Mutational analysis of a nanobody designed against a PfkB domain protein

The target was a carbohydrate kinase PfkB domain-containing protein from a Euryarchaeota archaeon, possibly a single domain of it. Its site comprised an exposed strand edge, the adjoining sheet surface and a neighbouring helix.

Target sequence: MAQAKRFLRVASTEGLLRFTAVVVATLGPRGSAIYSRDGKIRIPRVPPKRVVDVTGAGDAYRAGFYAGLSRGLDLRRCGILGSSVASFVVEAPGTQTHLPTWAQALSRARKFASF

Starting nanobody (VHH) sequence: QVQLVESGGGLVQAGGSLRLSCAVSGRTSSIIAAGWFRQAPGKEREFVATIIWGGGSTLYADSVKGRFTISRDTAKNMVFLQMNSLKIEDTALYYCAVLSPALIAFVSDPSEYDYWGQGTQVTVSS

Predicted complex (target, then binder):
Amino acid sequence: MAQAKRFLRVASTEGLLRFTAVVVATLGPRGSAIYSRDGKIRIPRVPPKRVVDVTGAGDAYRAGFYAGLSRGLDLRRCGILGSSVASFVVEAPGTQTHLPTWAQALSRARKFASF
Amino acid sequence: QVQLVESGGGLVQAGGSLRLSCAVSGRTSSIIAAGWFRQAPGKEREFVATIIWGGGSTLYADSVKGRFTISRDTAKNMVFLQMNSLKIEDTALYYCAVLSPALIAFVSDPSEYDYWGQGTQVTVSS
Repeated sequence: MAQAKRFLRVASTEGLLRFTAVVVATLGPRGSAIYSRDGKIRIPRVPPKRVVDVTGAGDAYRAGFYAGLSRGLDLRRCGILGSSVASFVVEAPGTQTHLPTWAQALSRARKFASF
Repeated sequence: QVQLVESGGGLVQAGGSLRLSCAVSGRTSSIIAAGWFRQAPGKEREFVATIIWGGGSTLYADSVKGRFTISRDTAKNMVFLQMNSLKIEDTALYYCAVLSPALIAFVSDPSEYDYWGQGTQVTVSS
């Protein structure tokens, strides 16, 4: 709810009536893909140091994606951030306190794009 | 406002094929994506395949890629899953699901889907 409301606040009233759906597909080891009116964007997998538990990887990806949107980043960078956050979360059991700091997420993301 | 009915499940020997169908009714003009998910006993519901309604782009879980094909008929509001080279580990309750309009849709995540069918059982025997 809060994530969708934040995205909506970026658009004008007429923009809300004409919003193009953005579709994100996480592909596990093969990264992710983002679809919009402008076409398809392939997002590389940001590699974790090791995979211990994939529980919560999807939630982590969404969190990184929305963090990028809230900072005005383009869709490609949002996807790379999503993958970066997920890469940290899978390194420990569960979805507990192993969320990365912003600096940590950026450090891995910067190997794939400027931030 | 949207109802889904799956059919086509059943018992099949390993290496065999099945075709699942999903009839989507109600307010269908707003569908962004349709997908198949499955749940084996004692496991979480998992992504199988998704098709993006407007453009027809398809996405598959690694475990089924090359063996399963998702398709849709937008005129009849039908979603299909052709399952070939079936394995014992494909045994599960298979669900059809559709995703309504959203600004951002994460199509591999079952929690993003608004409407679900009751499921059709697929059982693969050796």

None of the binders was made or assayed, and all structures and binding effects were computed. Numbering ran sequentially along each chain, not by an antibody scheme, and residues belong to the binder unless labelled as the target's. Initially, the CDR3 backbone paired with target V22 and V24, I104 and F106 lay against the helix, and CDR2 covered target Y35. Each mutant was built on and compared with the best design so far, called the reference.

1. What A105D produced, in the prediction, was weaker binding. The backbone of A105, in CDR3, had hydrogen-bonded to that of target V22 and V24, whereas the mutant could not be placed reliably. A charge was probably unwelcome among these nonpolar residues.

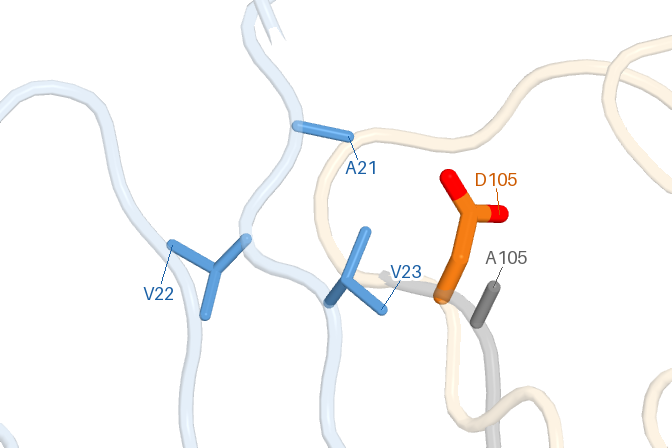
A105D beside target A21, V22 and V23, with the old side chain gray, the new one orange and target residues blue. Dashes in these pictures mark polar contacts in a single prediction; only those that persist from model to model count as bonds in the text.

2. In this binder, L59F was predicted to boost binding. Both side chains rested on target A25 and Y35, but the larger aromatic ring may have let CDR2 cover that surface more fully. This mutant became the reference.

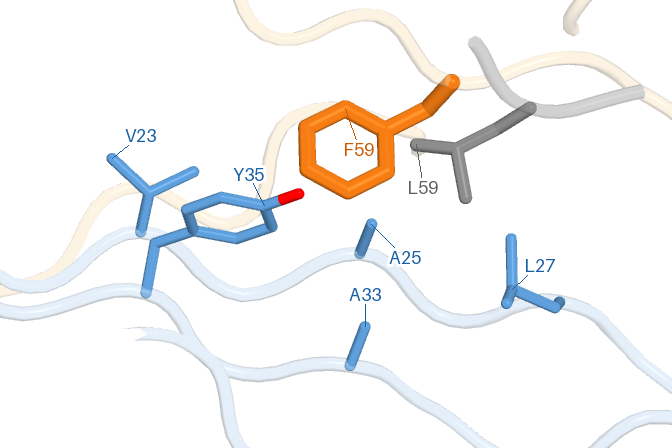
L59F with target A25, L27 and Y35.

3. On this prediction, S108D made binding weaker. S108, in CDR3, had hydrogen-bonded to the backbone and side chain of target T26, and no dependable binding mode emerged with aspartate. Replacing a hydroxyl donor with a carboxylate may have been responsible.

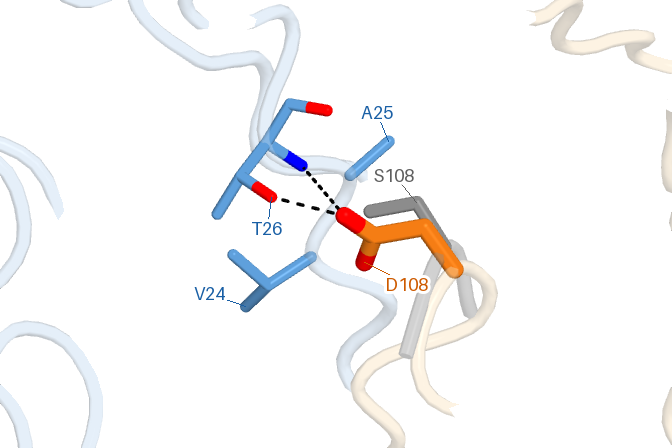
S108D with target V24, A25 and T26.

4. What A105G produced was weaker computed binding. Glycine retained the backbone hydrogen bonds to target V22 and V24, so the contacts did not explain the decline.

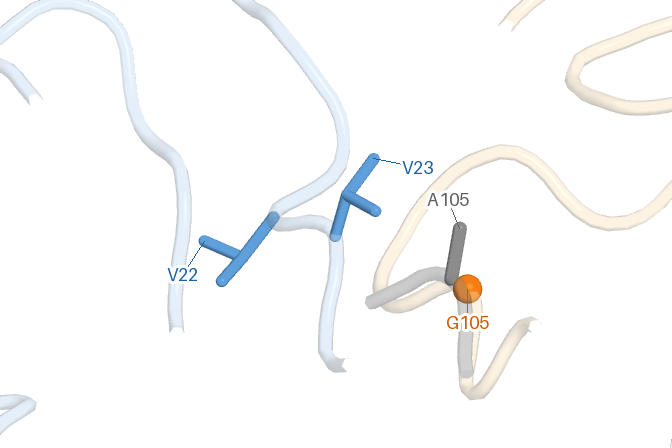
A105G beside target V22 and V23.

5. In this binder, I52L + S57D boosted predicted binding. Within CDR2, L52 only grazed target V23, as isoleucine had, while D57 stayed against target Y35 and added a salt bridge to target K40. The new charge pair plausibly outweighed a hydrogen bond lost between S108 and target T26, although the mutations were not separated. Both were carried forward.

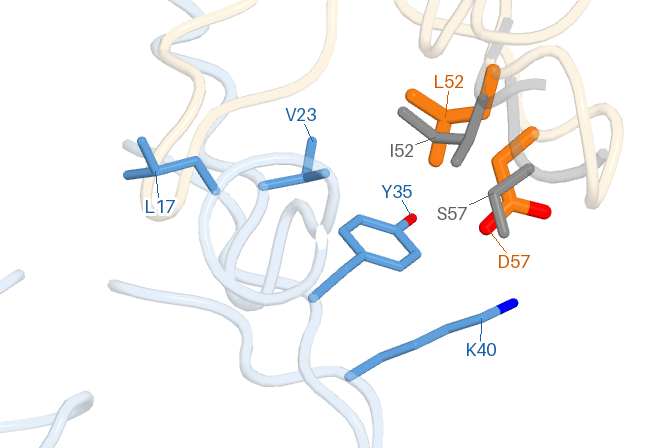
I52L + S57D with target V23, Y35 and K40.

6. On this prediction, D57T + A105Y + D109K made binding much weaker, and no reliable complex was obtained. The mutations removed the acidic partner of target K40, put a bulky ring at the strand pairing, and reversed a CDR3 charge that had paired with target R62. Any of these could have contributed, and ending the likely repulsion between D109 and target D59 evidently did not compensate.

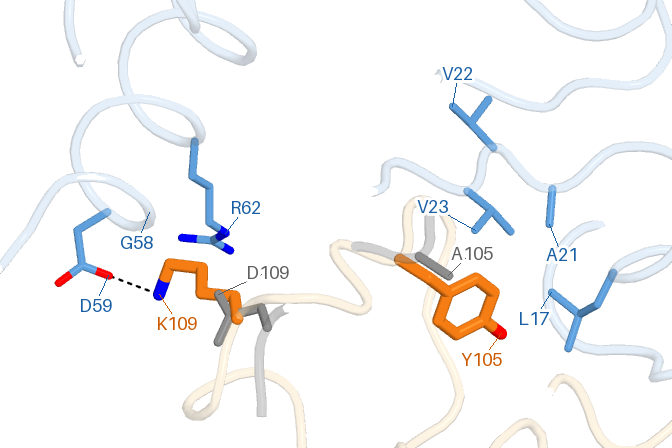
A105Y + D109K with target V22, V23, D59 and R62.

7. What I104V + A105G + E112D produced was tighter predicted binding, with the binder repositioned. In CDR3, V104 kept target F65 and Y66 but left target V22, G105 preserved the strand pairing, and D112 retained the salt bridge to target R62. I32 (CDR1) and L99 (CDR3) now met target V23, and L52 met target Y35. Meanwhile, A102 and L103 lost backbone hydrogen bonds to target T20 and A21, respectively, and F106 left target Y66. The smaller side chains may together have allowed a better seating, even though A105G alone had been unfavorable. All three entered the reference.

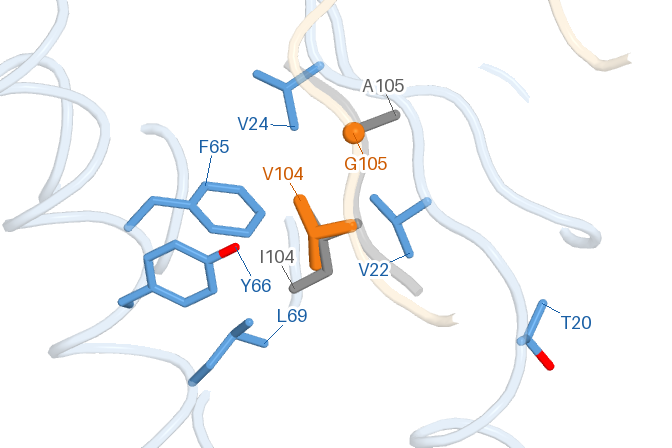
I104V + A105G with target V22, V24, F65 and Y66.

8. In this binder, D57H + F59L + L99V sharply reduced predicted binding, leaving the mutant's placement uncertain. D57 had engaged target Y35 and K40, F59 had covered target A25, L27 and Y35, and L99 had rested on target V23. Removing the acid while shrinking both hydrophobic residues probably undermined the hold on the sheet.

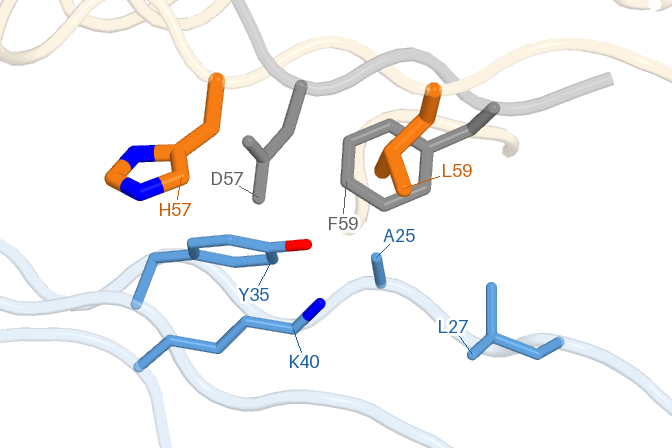
D57H + F59L with target A25, L27, Y35 and K40.

9. On this prediction, F59Y + L99F + G105M made binding far weaker. Y59 lost target L27 and F99 found no stable contact, while M105 kept the backbone pairing and lay against target V23. The binder shifted, restoring V104 to target V22 and F106 to target Y66, but separating I32, L52 and D57 from target V23, Y35 and K40, respectively. Methionine may have displaced the residues around target V23, though its effect was not isolated.

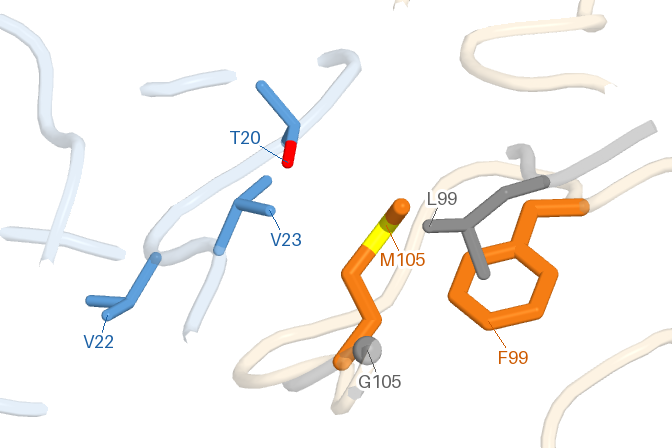
L99F + G105M with target T20, V22 and V23.

10. What D57F + P101K produced was much weaker computed binding, without a well-defined complex. Phenylalanine could not replace the polar bonds from D57 to target Y35 and K40. Lysine brought charge and flexibility to CDR3 where proline had skimmed target A21, V22 and V23. Either change could have been costly.

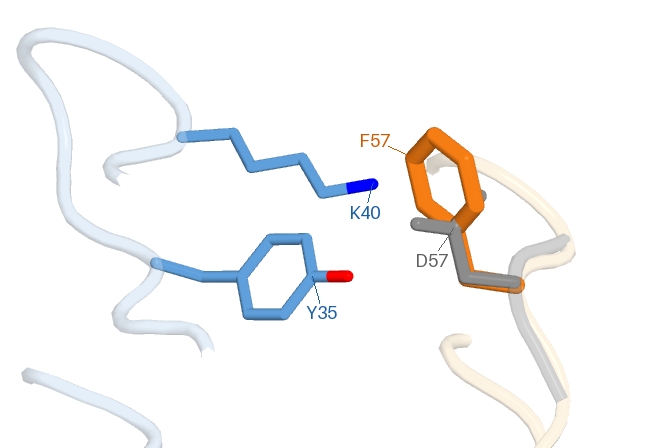
D57F, superimposed on the earlier design's pose, with target Y35 and K40.

11. In this binder, F59L greatly reduced predicted binding. Leucine still reached target L27 but gave up target A25 and Y35. Together with mutant 2, this suggested that the patch needed the breadth of an aromatic ring.

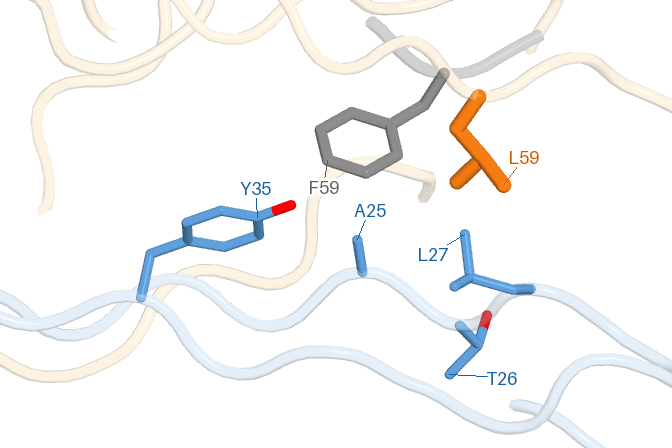
F59L with target A25, L27 and Y35.

12. On this prediction, F59Y + L103G left binding about the same, and neither mutation was retained. Y59 covered target A25, L27 and Y35, as F59 had, and added a hydrogen bond to target Y35. G103 kept the backbone bond to target V22. Unless the effects cancelled, tyrosine was acceptable at 59 and the side chain at 103 mattered little.

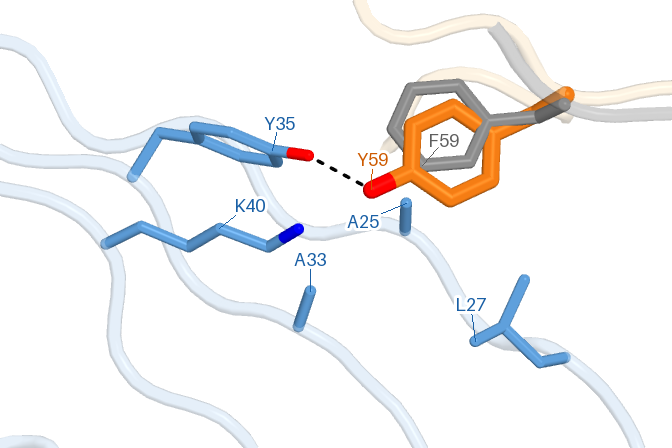
F59Y with target A25, L27 and Y35.

13. What L52F + L103F + G105A produced was far weaker modelled binding. F52 added target V23 to its contact with target Y35, and F103 and A105 maintained their backbone bonds, so no lost contact accounted for the result. Crowding at 52 or 105 was one possibility.

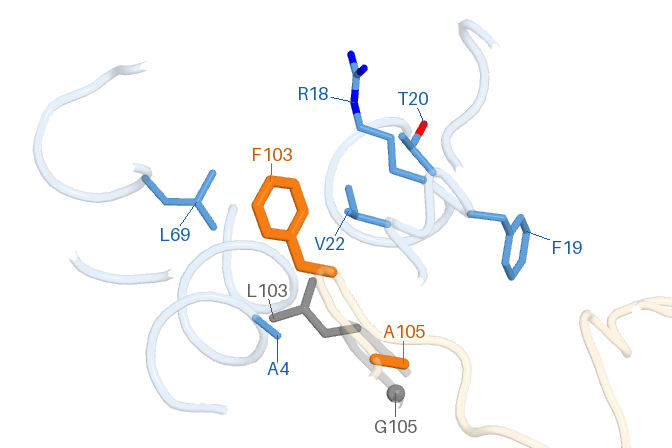
L103F + G105A with target F19, T20, V22 and L69.

14. In this binder, D57N was predicted to reduce binding greatly. Asparagine remained against target Y35 but lost the hydrogen bond to it and the salt bridge to target K40. Because the two side chains are similar in size, this pointed to the importance of the carboxylate.

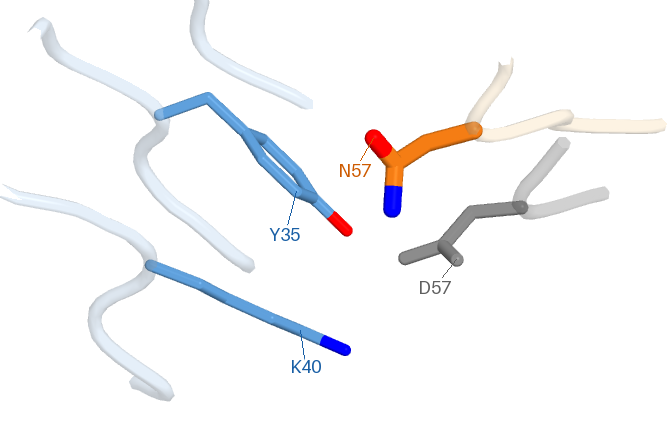
D57N with target Y35 and K40.

15. On this prediction, D112E made binding much weaker. E112 still paired with target R62 and also leaned against it. Elsewhere, Y60 and framework D62 gained polar contacts with target R30, and V104 regained target V22. However, I32 and L99 left target V23, and D57 lost its salt bridge to target K40. The extra methylene apparently favored a poorer arrangement across the interface.

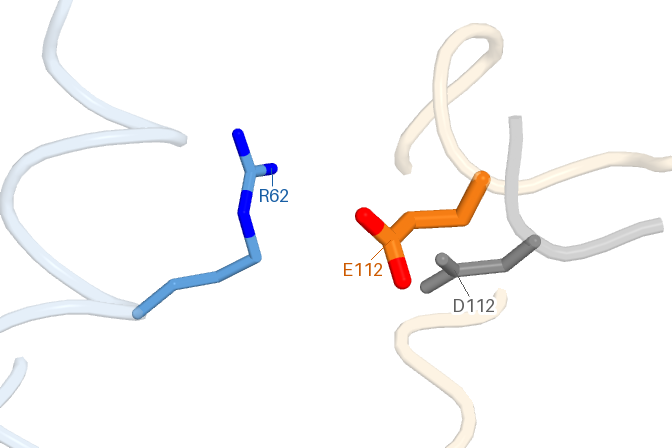
D112E beside target R62.

16. What L103F produced was essentially unaltered predicted binding, and it was not retained. F103 kept the backbone bond to target V22 and reached target Y66 and L69, but these additions brought no clear benefit. The decline in mutant 13 therefore probably involved L52F, G105A or both.

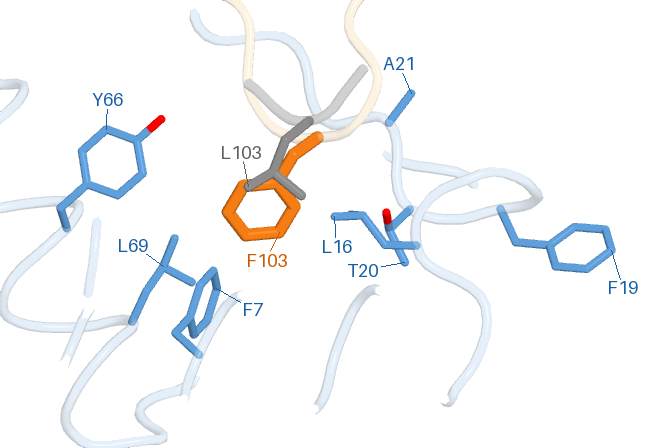
L103F with target F19, Y66 and L69.

The best design was mutant 7, which carried I52L + S57D + L59F + I104V + A105G + E112D relative to the start. It was predicted to bind far better than the starting nanobody, and its interface was modelled with confidence.

Final sequence: QVQLVESGGGLVQAGGSLRLSCAVSGRTSSIIAAGWFRQAPGKEREFVATILWGGGDTFYADSVKGRFTISRDTAKNMVFLQMNSLKIEDTALYYCAVLSPALVGFVSDPSDYDYWGQGTQVTVSS

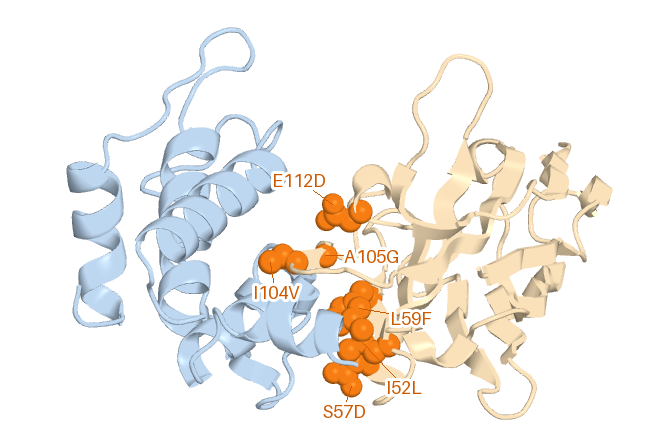
The final complex, with the target pale blue, the binder pale orange and side chains differing from the start as orange spheres.

For this target, the predictions favored a CDR3 whose backbone at 103, 105 and 107 paired with target V22 and V24, with hydrophobic V104 and F106 against the helix and acids at 109 and 112 facing target R62. In the final arrangement, aspartate was preferred to glutamate at 112. Position 103 appeared tolerant, whereas 105 seemed best kept small, with glycine succeeding only in combination with V104 and D112. On the sheet, the predictions favored aspartate at 57 for target Y35 and K40, and an aromatic ring at 59 across target A25, L27 and Y35, supported by aliphatic residues at 32, 52 and 99. They argued against neutralizing 57, shrinking 59 to leucine, placing aspartate at 105 or 108 and, on evidence from combined mutations only, adding bulk at 105.